The target was a ubiquitin-like protease family profile domain-containing protein from Mytilus.

Target sequence: MNTDTLRCIIGCDQVLSQQVIGIFAADEIPKKIPFFPIAFILNTDDRKQPGSHWLSIYLPSAHKAEFFDSYGHSPSFYSRKLQDVFNINQMTVIHNRKRLQSSYSNTCGYYCIFYLMCRCRKMEMGDIVKDFSHDYDVNDIYVSDLISYIFPSCL

Starting minibinder: MRRLLRRLLRSFFDQLLAGGFNPEDIIEAFKEALRDPEFRRKYQEYAERFDFDPDDEEDIAFFLVLFYFYLLRRRR

The two are predicted to dock like this:
């Protein structure tokens, strides 16, 4: 899933359109956030690499960040830059520890959209993540089918 | 997952109503689509995949929202 597809999907969901401020590389995140809650989608910070991984960030307040990764890694796994953004803003960071996605699929964008659709509708991270299977292939099919079904004009 | 899906679909249903969606038109189109054996197979697949009961009125209402998106997909 590319940036244009993600923008199309966000534009089709009024809840996402109101809360998602953008789709950023790790070094493009605005240093000051003017209101809360907000969300954004983040690319992993390797500007010179062709492989990209999508992450979802939700900021319910000035002092809390929720980092969602379909692989279940922490922000520091991907780069110090990602962790430094949260540290500079003095944010307490939580992240999902449960892996959802298989290593064989490129479905990370589907998970990011699904997560934000739920989270921007006031469902909590733990509740969203706990219902996913430990069978990654089942999860990949579920999220890709659901998002493709809801947003057919973008996919 | 059923609880999460119901909350998502309710939110989309509200958006559709605000945009002029008429449920009676979709119900009629759904009944017509059920005459097609291939659609009935897809309906059964979605019921199992999204863990909804095709005999539960509330689950049928949520499936009609999914069916509306299916119809939009066929137009594009």
């Amino acid at each position: 899933m590319n940036t244009d597809t993600l923008r199309c999907i966000i534009g089709c969901d009024q809840v996402l359109s109101q809360q998602v401020i953008g789709i950023f590389a790790a070094d493009e995140i605005p240093k000051k956030i003017p209101f809360f809650p907000i969300a954004f989608i983040l690319n992993t910070d390797d500007r010179k690499q062709p492989g990209s991984h999508w992450l979802s960030i939700y900021l319910p307040s000035a002092h809390k960040a929720e980092f969602f990764d379909s692989y279940g890694h922490s922000p520091s796994f991907y780069s110090r830059k990602l962790q430094d953004v949260f540290n500079i803003n003095q944010m307490t960071v939580i992240h999902n520890r449960k892996r959802l996605q298989s290593s064989y699929s490129n479905t990370c964008g589907y998970y990011c959209i699904f997560y934000l659709m739920c989270r921007c509708r006031k469902m909590e991270m733990g509740d969203i993540v706990k219902d996913f299977s430990h069978d990654y292939d089942v999860n990949d099919i579920y999220v890709s089918d659901l998002i493709s079904y809801i947003f057919p004009s973008c996919l | 997952m059923r609880r999460l899906l119901r909350r998502l679909l309710r939110s989309f249903f509200d958006q559709l109503l605000a945009g002029g969606f008429n449920p009676e038109d979709i119900i009629e189109a759904f009944k017509e689509a059920l005459r097609d054996p291939e659609f009935r197979r897809k309906y059964q697949e979605y019921a199992e995949r999204f863990d909804f009961d095709p005999d539960d009125e509330e689950d049928i209402a949520f499936f009609l929202v999914l069916f509306y998106f299916y119809l939009l997909r066929r137009r594009r």

All structures and outcomes here are model predictions, untested by experiment.

## Mutant 1: Y46M

Y46M, in binder helix 3, was predicted to be advantageous. Both tyrosine and methionine lay against target Y149, but that residue now also met binder F50 and lost its packing and backbone hydrogen bond with binder L66. Flexible methionine may have let the neighbouring rings settle together. This mutant became the running best.

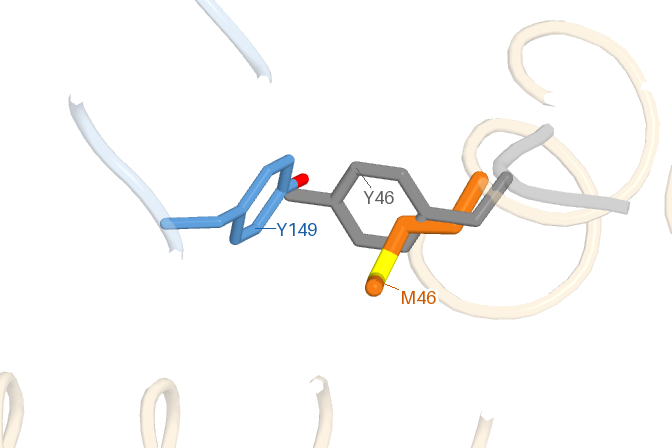
Y46M beside target Y149, with the old side chain in gray, the new one in orange and target residues in blue. Each close-up shows one of several predicted models, with close polar atoms joined by dashes; the text counts only contacts that most of the models share.

## Mutant 2: F12T

With F12T in helix 1, the binder was predicted to bind more weakly than the running best. Phenylalanine had reached target D13, M117, R121, I150 and F151, whereas threonine only grazed R121. A short, polar side chain probably left this largely hydrophobic patch uncovered.

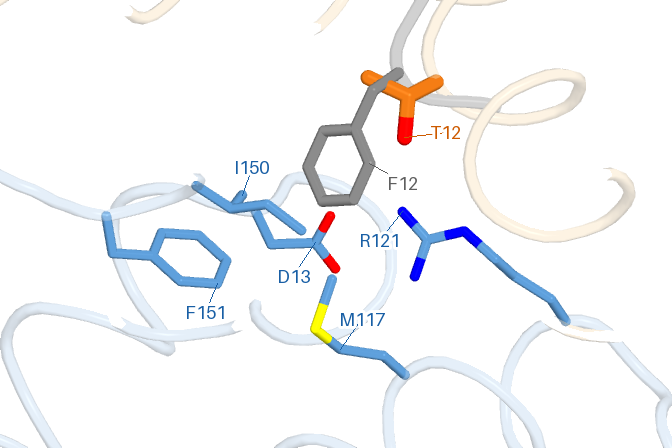
F12T with target D13, M117, R121, I150 and F151.

## Mutant 3: L5A

The helix 1 mutation L5A was predicted to be damaging. Alanine still touched target L146, but presumably buried less of it than leucine had. Binder R3 gained a salt bridge to target D131, while the backbone hydrogen bond from binder M1 moved from target D131 to Y142.

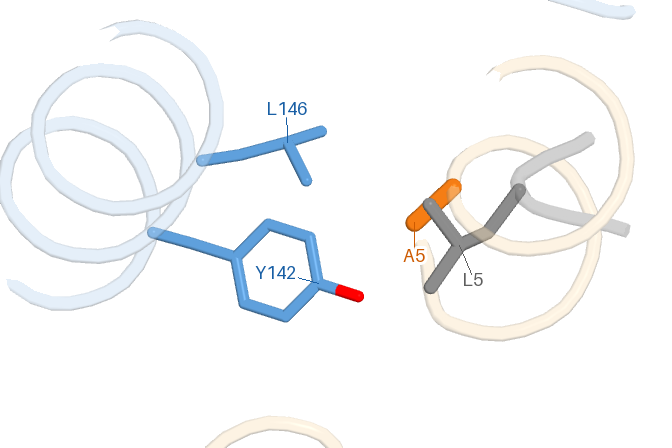
L5A near target Y142 and L146.

## Mutant 4: F12N

Placing asparagine in helix 1 through F12N was predicted to be severely damaging. The binder could not be positioned reliably, so its new contacts were unknown. As with threonine, a small polar group was probably a poor partner for target M117, I150 and F151, which phenylalanine had covered.

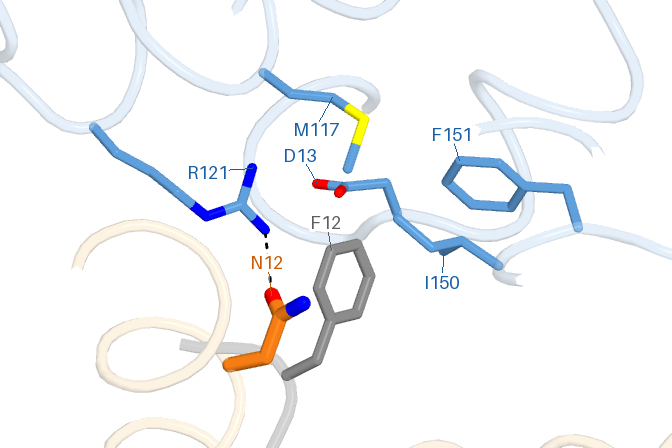
F12N shown with target D13, M117, R121, I150 and F151.

## Mutant 5: L5Y

The L5Y mutant was predicted to bind far more weakly than the running best. Tyrosine kept leucine's contact with target L146, but nearby binder M1 left target F114 and D131 and formed a backbone hydrogen bond to target Y142. The bulky ring may have displaced the start of helix 1. Together with L5A, this suggested a site suited to a medium-sized aliphatic residue.

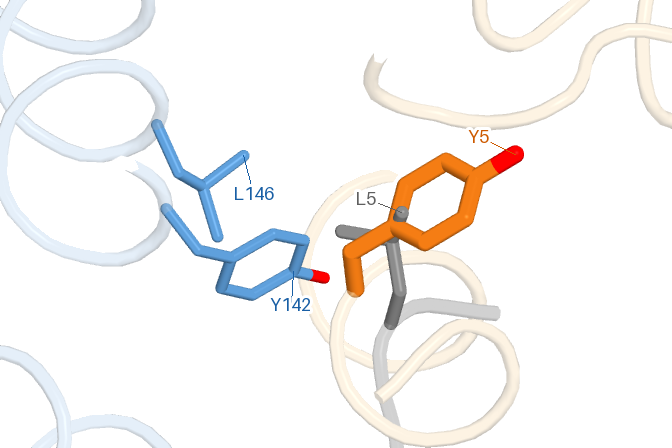
L5Y beside target Y142 and L146.

## Mutant 6: S11R and F69L

Together, S11R in helix 1 and F69L in helix 4 were predicted to be damaging. Serine had hydrogen-bonded to target R121; arginine bonded to its backbone instead, bringing two positive residues close. Leucine only brushed target I150, where phenylalanine had packed. Either charge repulsion or reduced packing could have contributed.

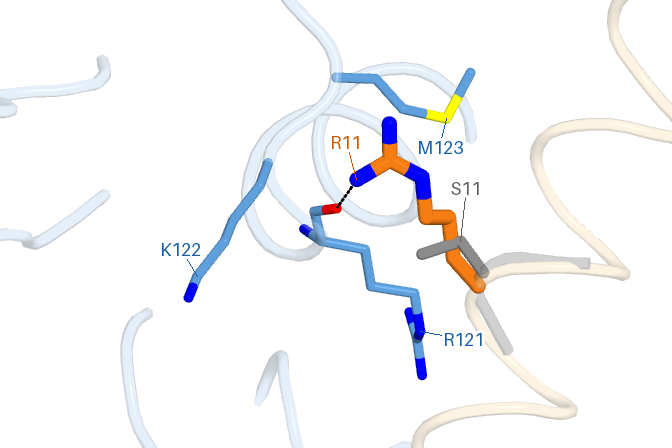
S11R with target R121, K122 and M123, the old binder overlaid on the new pose.

## Mutant 7: L4Y and R73L

Combining L4Y in helix 1 with R73L in helix 4 was predicted to be highly damaging. Binder L4 had rested on target M123 and I128, and binder R73 on target P152. No dependable arrangement emerged for the mutant, so contacts could not explain the result or single out either mutation.

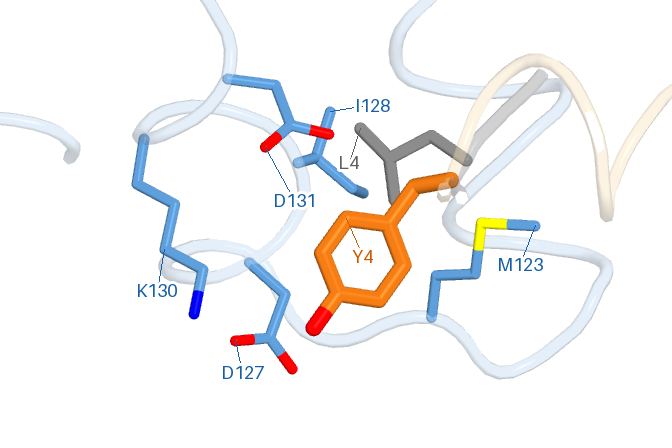
L4Y with target M123, D127, I128, K130 and D131.

## Mutant 8: L72M

L72M, in helix 4, was predicted to be tolerated, with essentially no change. Leucine had scarcely reached target P152, and methionine made no consistent contact, as expected of a peripheral position. The running best still carried only Y46M.

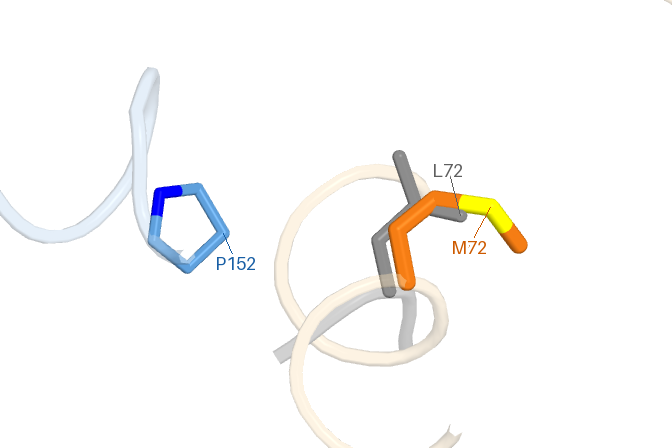
L72M and target P152.

## Mutant 9: S11M and R73W

A binder carrying S11M in helix 1 and R73W in helix 4 was predicted to bind much more weakly. Methionine lay against target R121 and M123 but lacked serine's hydrogen bond to R121. Tryptophan kept arginine's contact with target P152, added C12 and S153, and hydrogen-bonded to the I150 backbone. Elsewhere, binder L8 left target R121, and binder Q15 lost its bond to the target Q14 backbone. These mixed changes did not clearly explain so large a setback.

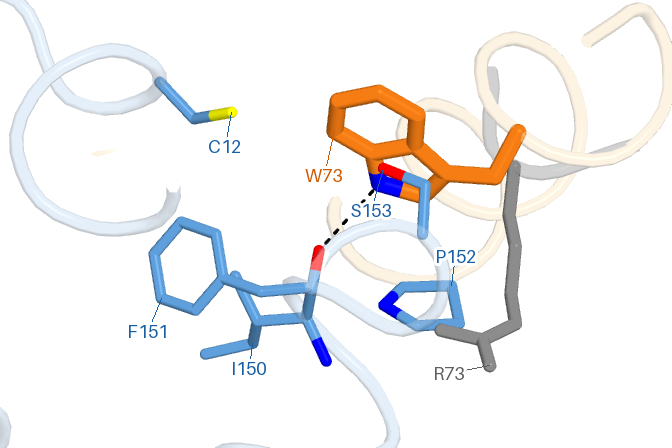
R73W with target C12, I150, F151, P152 and S153, the old binder superimposed on the new pose.

## Mutant 10: F50M and F69L

F50M in helix 3, paired with F69L in helix 4, was predicted to be damaging. Binder F50 had spanned target Y142, D145, L146 and Y149, of which methionine retained Y142 and L146. Leucine again made only marginal contact with target I150. Losing broad aromatic surfaces probably cost packing, although neither mutation was tested alone.

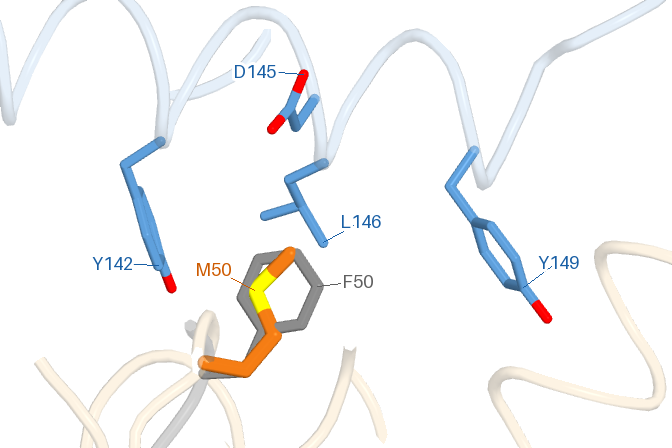
F50M alongside target Y142, D145, L146 and Y149.

## Mutant 11: F50I

Weaker binding was predicted for F50I. Of phenylalanine's partners, isoleucine kept only target Y142, and neighbouring binder R49 stopped packing against target D145. Hydrophobicity alone seemed insufficient here: the shorter, branched side chain lacked the ring's reach along the target helix.

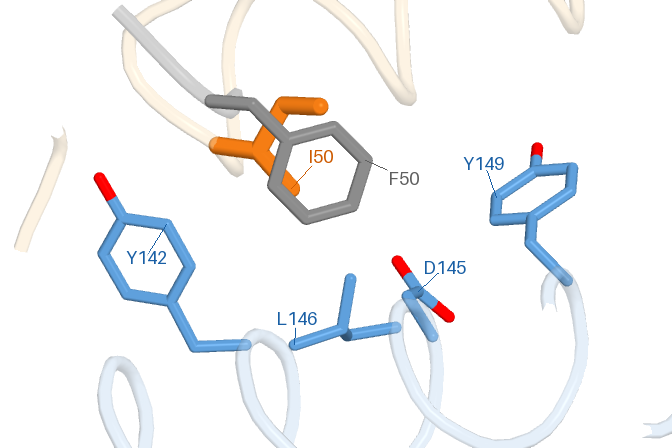
F50I with target Y142, D145, L146 and Y149.

## Mutant 12: F12L

The F12L mutant was predicted to bind more tightly. Leucine kept target M117 and I150 while giving up D13, R121 and F151. Binder Q15 gained a hydrogen bond to target D13, and binder R2 engaged target Y142 and the D131 backbone as binder M1 withdrew from target F114 and D131. Given the threonine and asparagine results, this helix 1 position apparently needed a sizeable hydrophobic group, though not a ring. F12L joined Y46M in the running best.

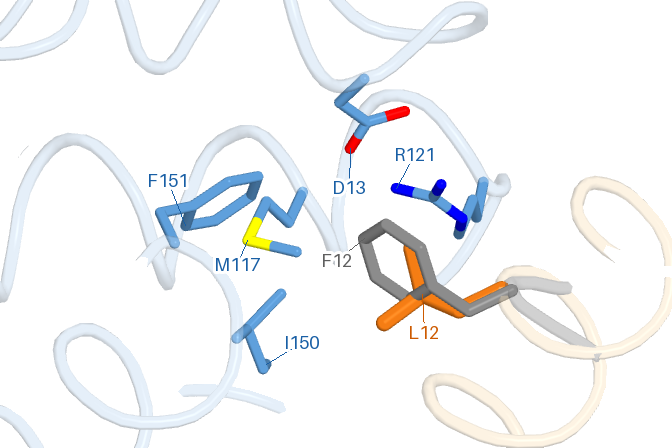
F12L among target D13, M117, R121, I150 and F151.

## Mutant 13: Q15H

Against the new running best, Q15H in helix 1 was predicted to be damaging. Glutamine had hydrogen-bonded to target D13 and the Q14 backbone; histidine instead bonded to Q14 and touched V15. Binder R2 also lost its links to target D131 and Y142. The rigid ring may have suited this polar edge less well than a flexible side chain.

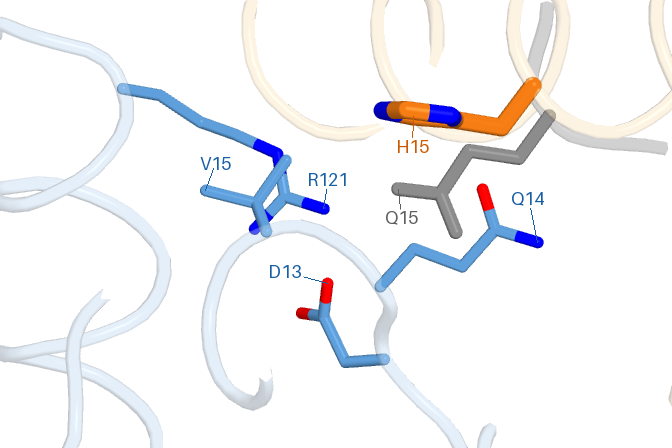
Q15H near target D13, Q14, V15 and R121.

## Mutant 14: R49M and F69M

With R49M in helix 3 and F69M in helix 4, the binder was predicted to bind more weakly. Arginine had touched target I141 and formed a salt bridge with D145, whereas methionine merely lay against D145. Binder position 69 kept target I150 and P152. The lost charge pair was a plausible cause, but its effect was not isolated.

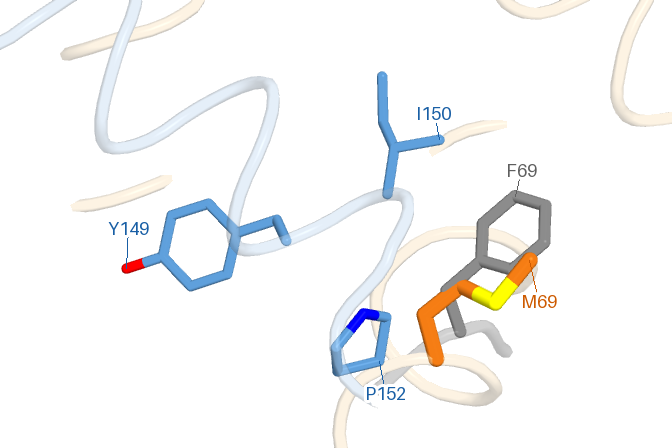
F69M beside target Y149, I150 and P152.

## Mutant 15: L4V and Q15E

The helix 1 pair L4V and Q15E was predicted to be advantageous. Leucine had met target M123, I128 and D131; the smaller valine met F114, C118 and D131, with a backbone hydrogen bond to D131 that binder R3 also gained. Glutamate exchanged glutamine's bonds to target D13 and Q14 for a salt bridge with R121. Meanwhile, binder S11 left target R121 and binder L12 left target I150.

The helix may have reseated with a closer fit and better charge pairing, though neither mutation could be credited separately. Both entered the running best.

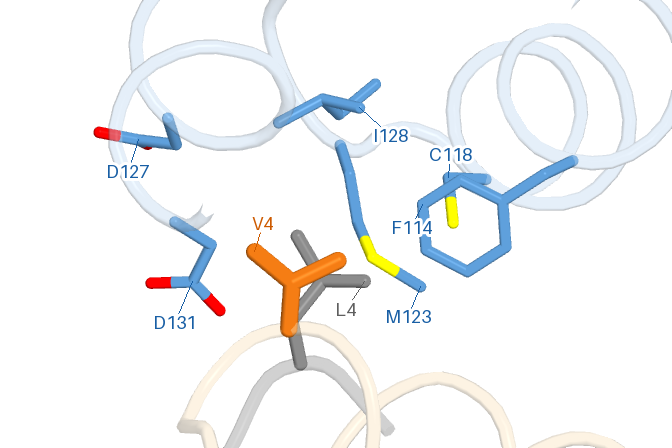
L4V with target F114, C118, M123, D127, I128 and D131.

## Mutant 16: F50W

Enlarging the helix 3 ring through F50W was predicted to be damaging. Tryptophan touched target Y142, D145, L146 and Y149, just as phenylalanine had. However, binder L66 lost target I150, and binder Y70 stopped packing against target Y149. The extra bulk may have pushed part of helix 4 away.

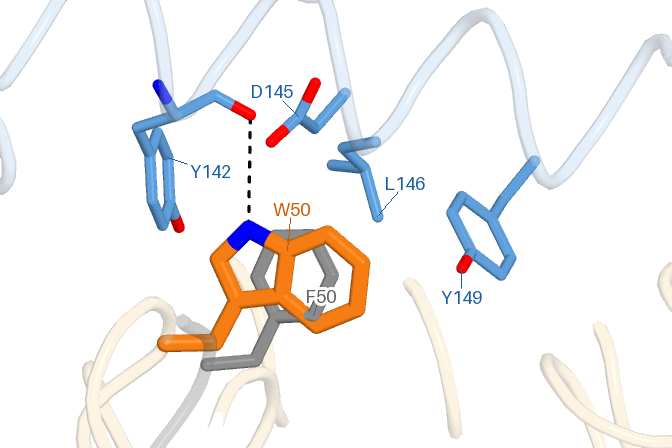
F50W alongside target Y142, D145, L146 and Y149.

## What the predictions favored

The best design overall was mutant 15, carrying L4V, F12L, Q15E and Y46M. It was predicted to bind far more tightly than the start, through a confidently modelled interface.

Final sequence: MRRVLRRLLRSLFDELLAGGFNPEDIIEAFKEALRDPEFRRKYQEMAERFDFDPDDEEDIAFFLVLFYFYLLRRRR

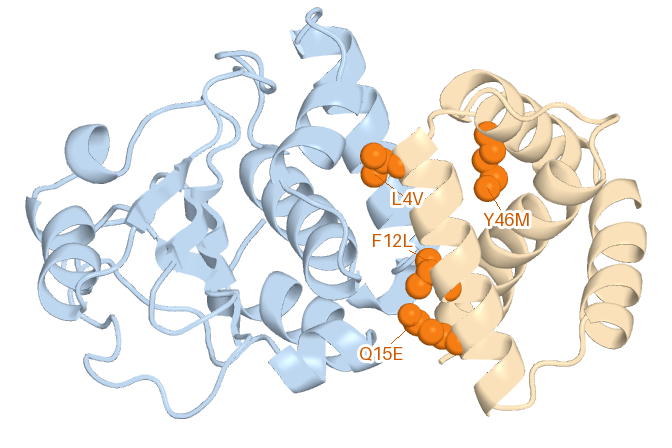
The whole final complex, with the target in pale blue, the binder in pale orange and side chains that differ from the start as orange spheres.

On binder helix 1, the predictions favored aliphatic side chains: V4 and L8 against the target patch around F114 and C118, L5 against target L146, and leucine at position 12, although L12 was no longer a steady contact in the final complex. On helix 3, they favored methionine at 46 and phenylalanine at 50, both meeting target Y149. On helix 4, L66, F69, Y70, R73 and R74 covered target Y149, I150 and P152. Complementary charges flanked this packing, with binder E15 facing target R121 and binder R49 facing target D145, though both were varied only in double mutants.

The predictions argued against small polar residues at binder position 12, alanine or tyrosine at 5, histidine at 15, and isoleucine or tryptophan at 50. Every pair that replaced binder S11, F69 or R73 also fared worse, without isolating a cause. Overall, they favored hydrophobic side chains sized to each site over added bulk or extra contacts.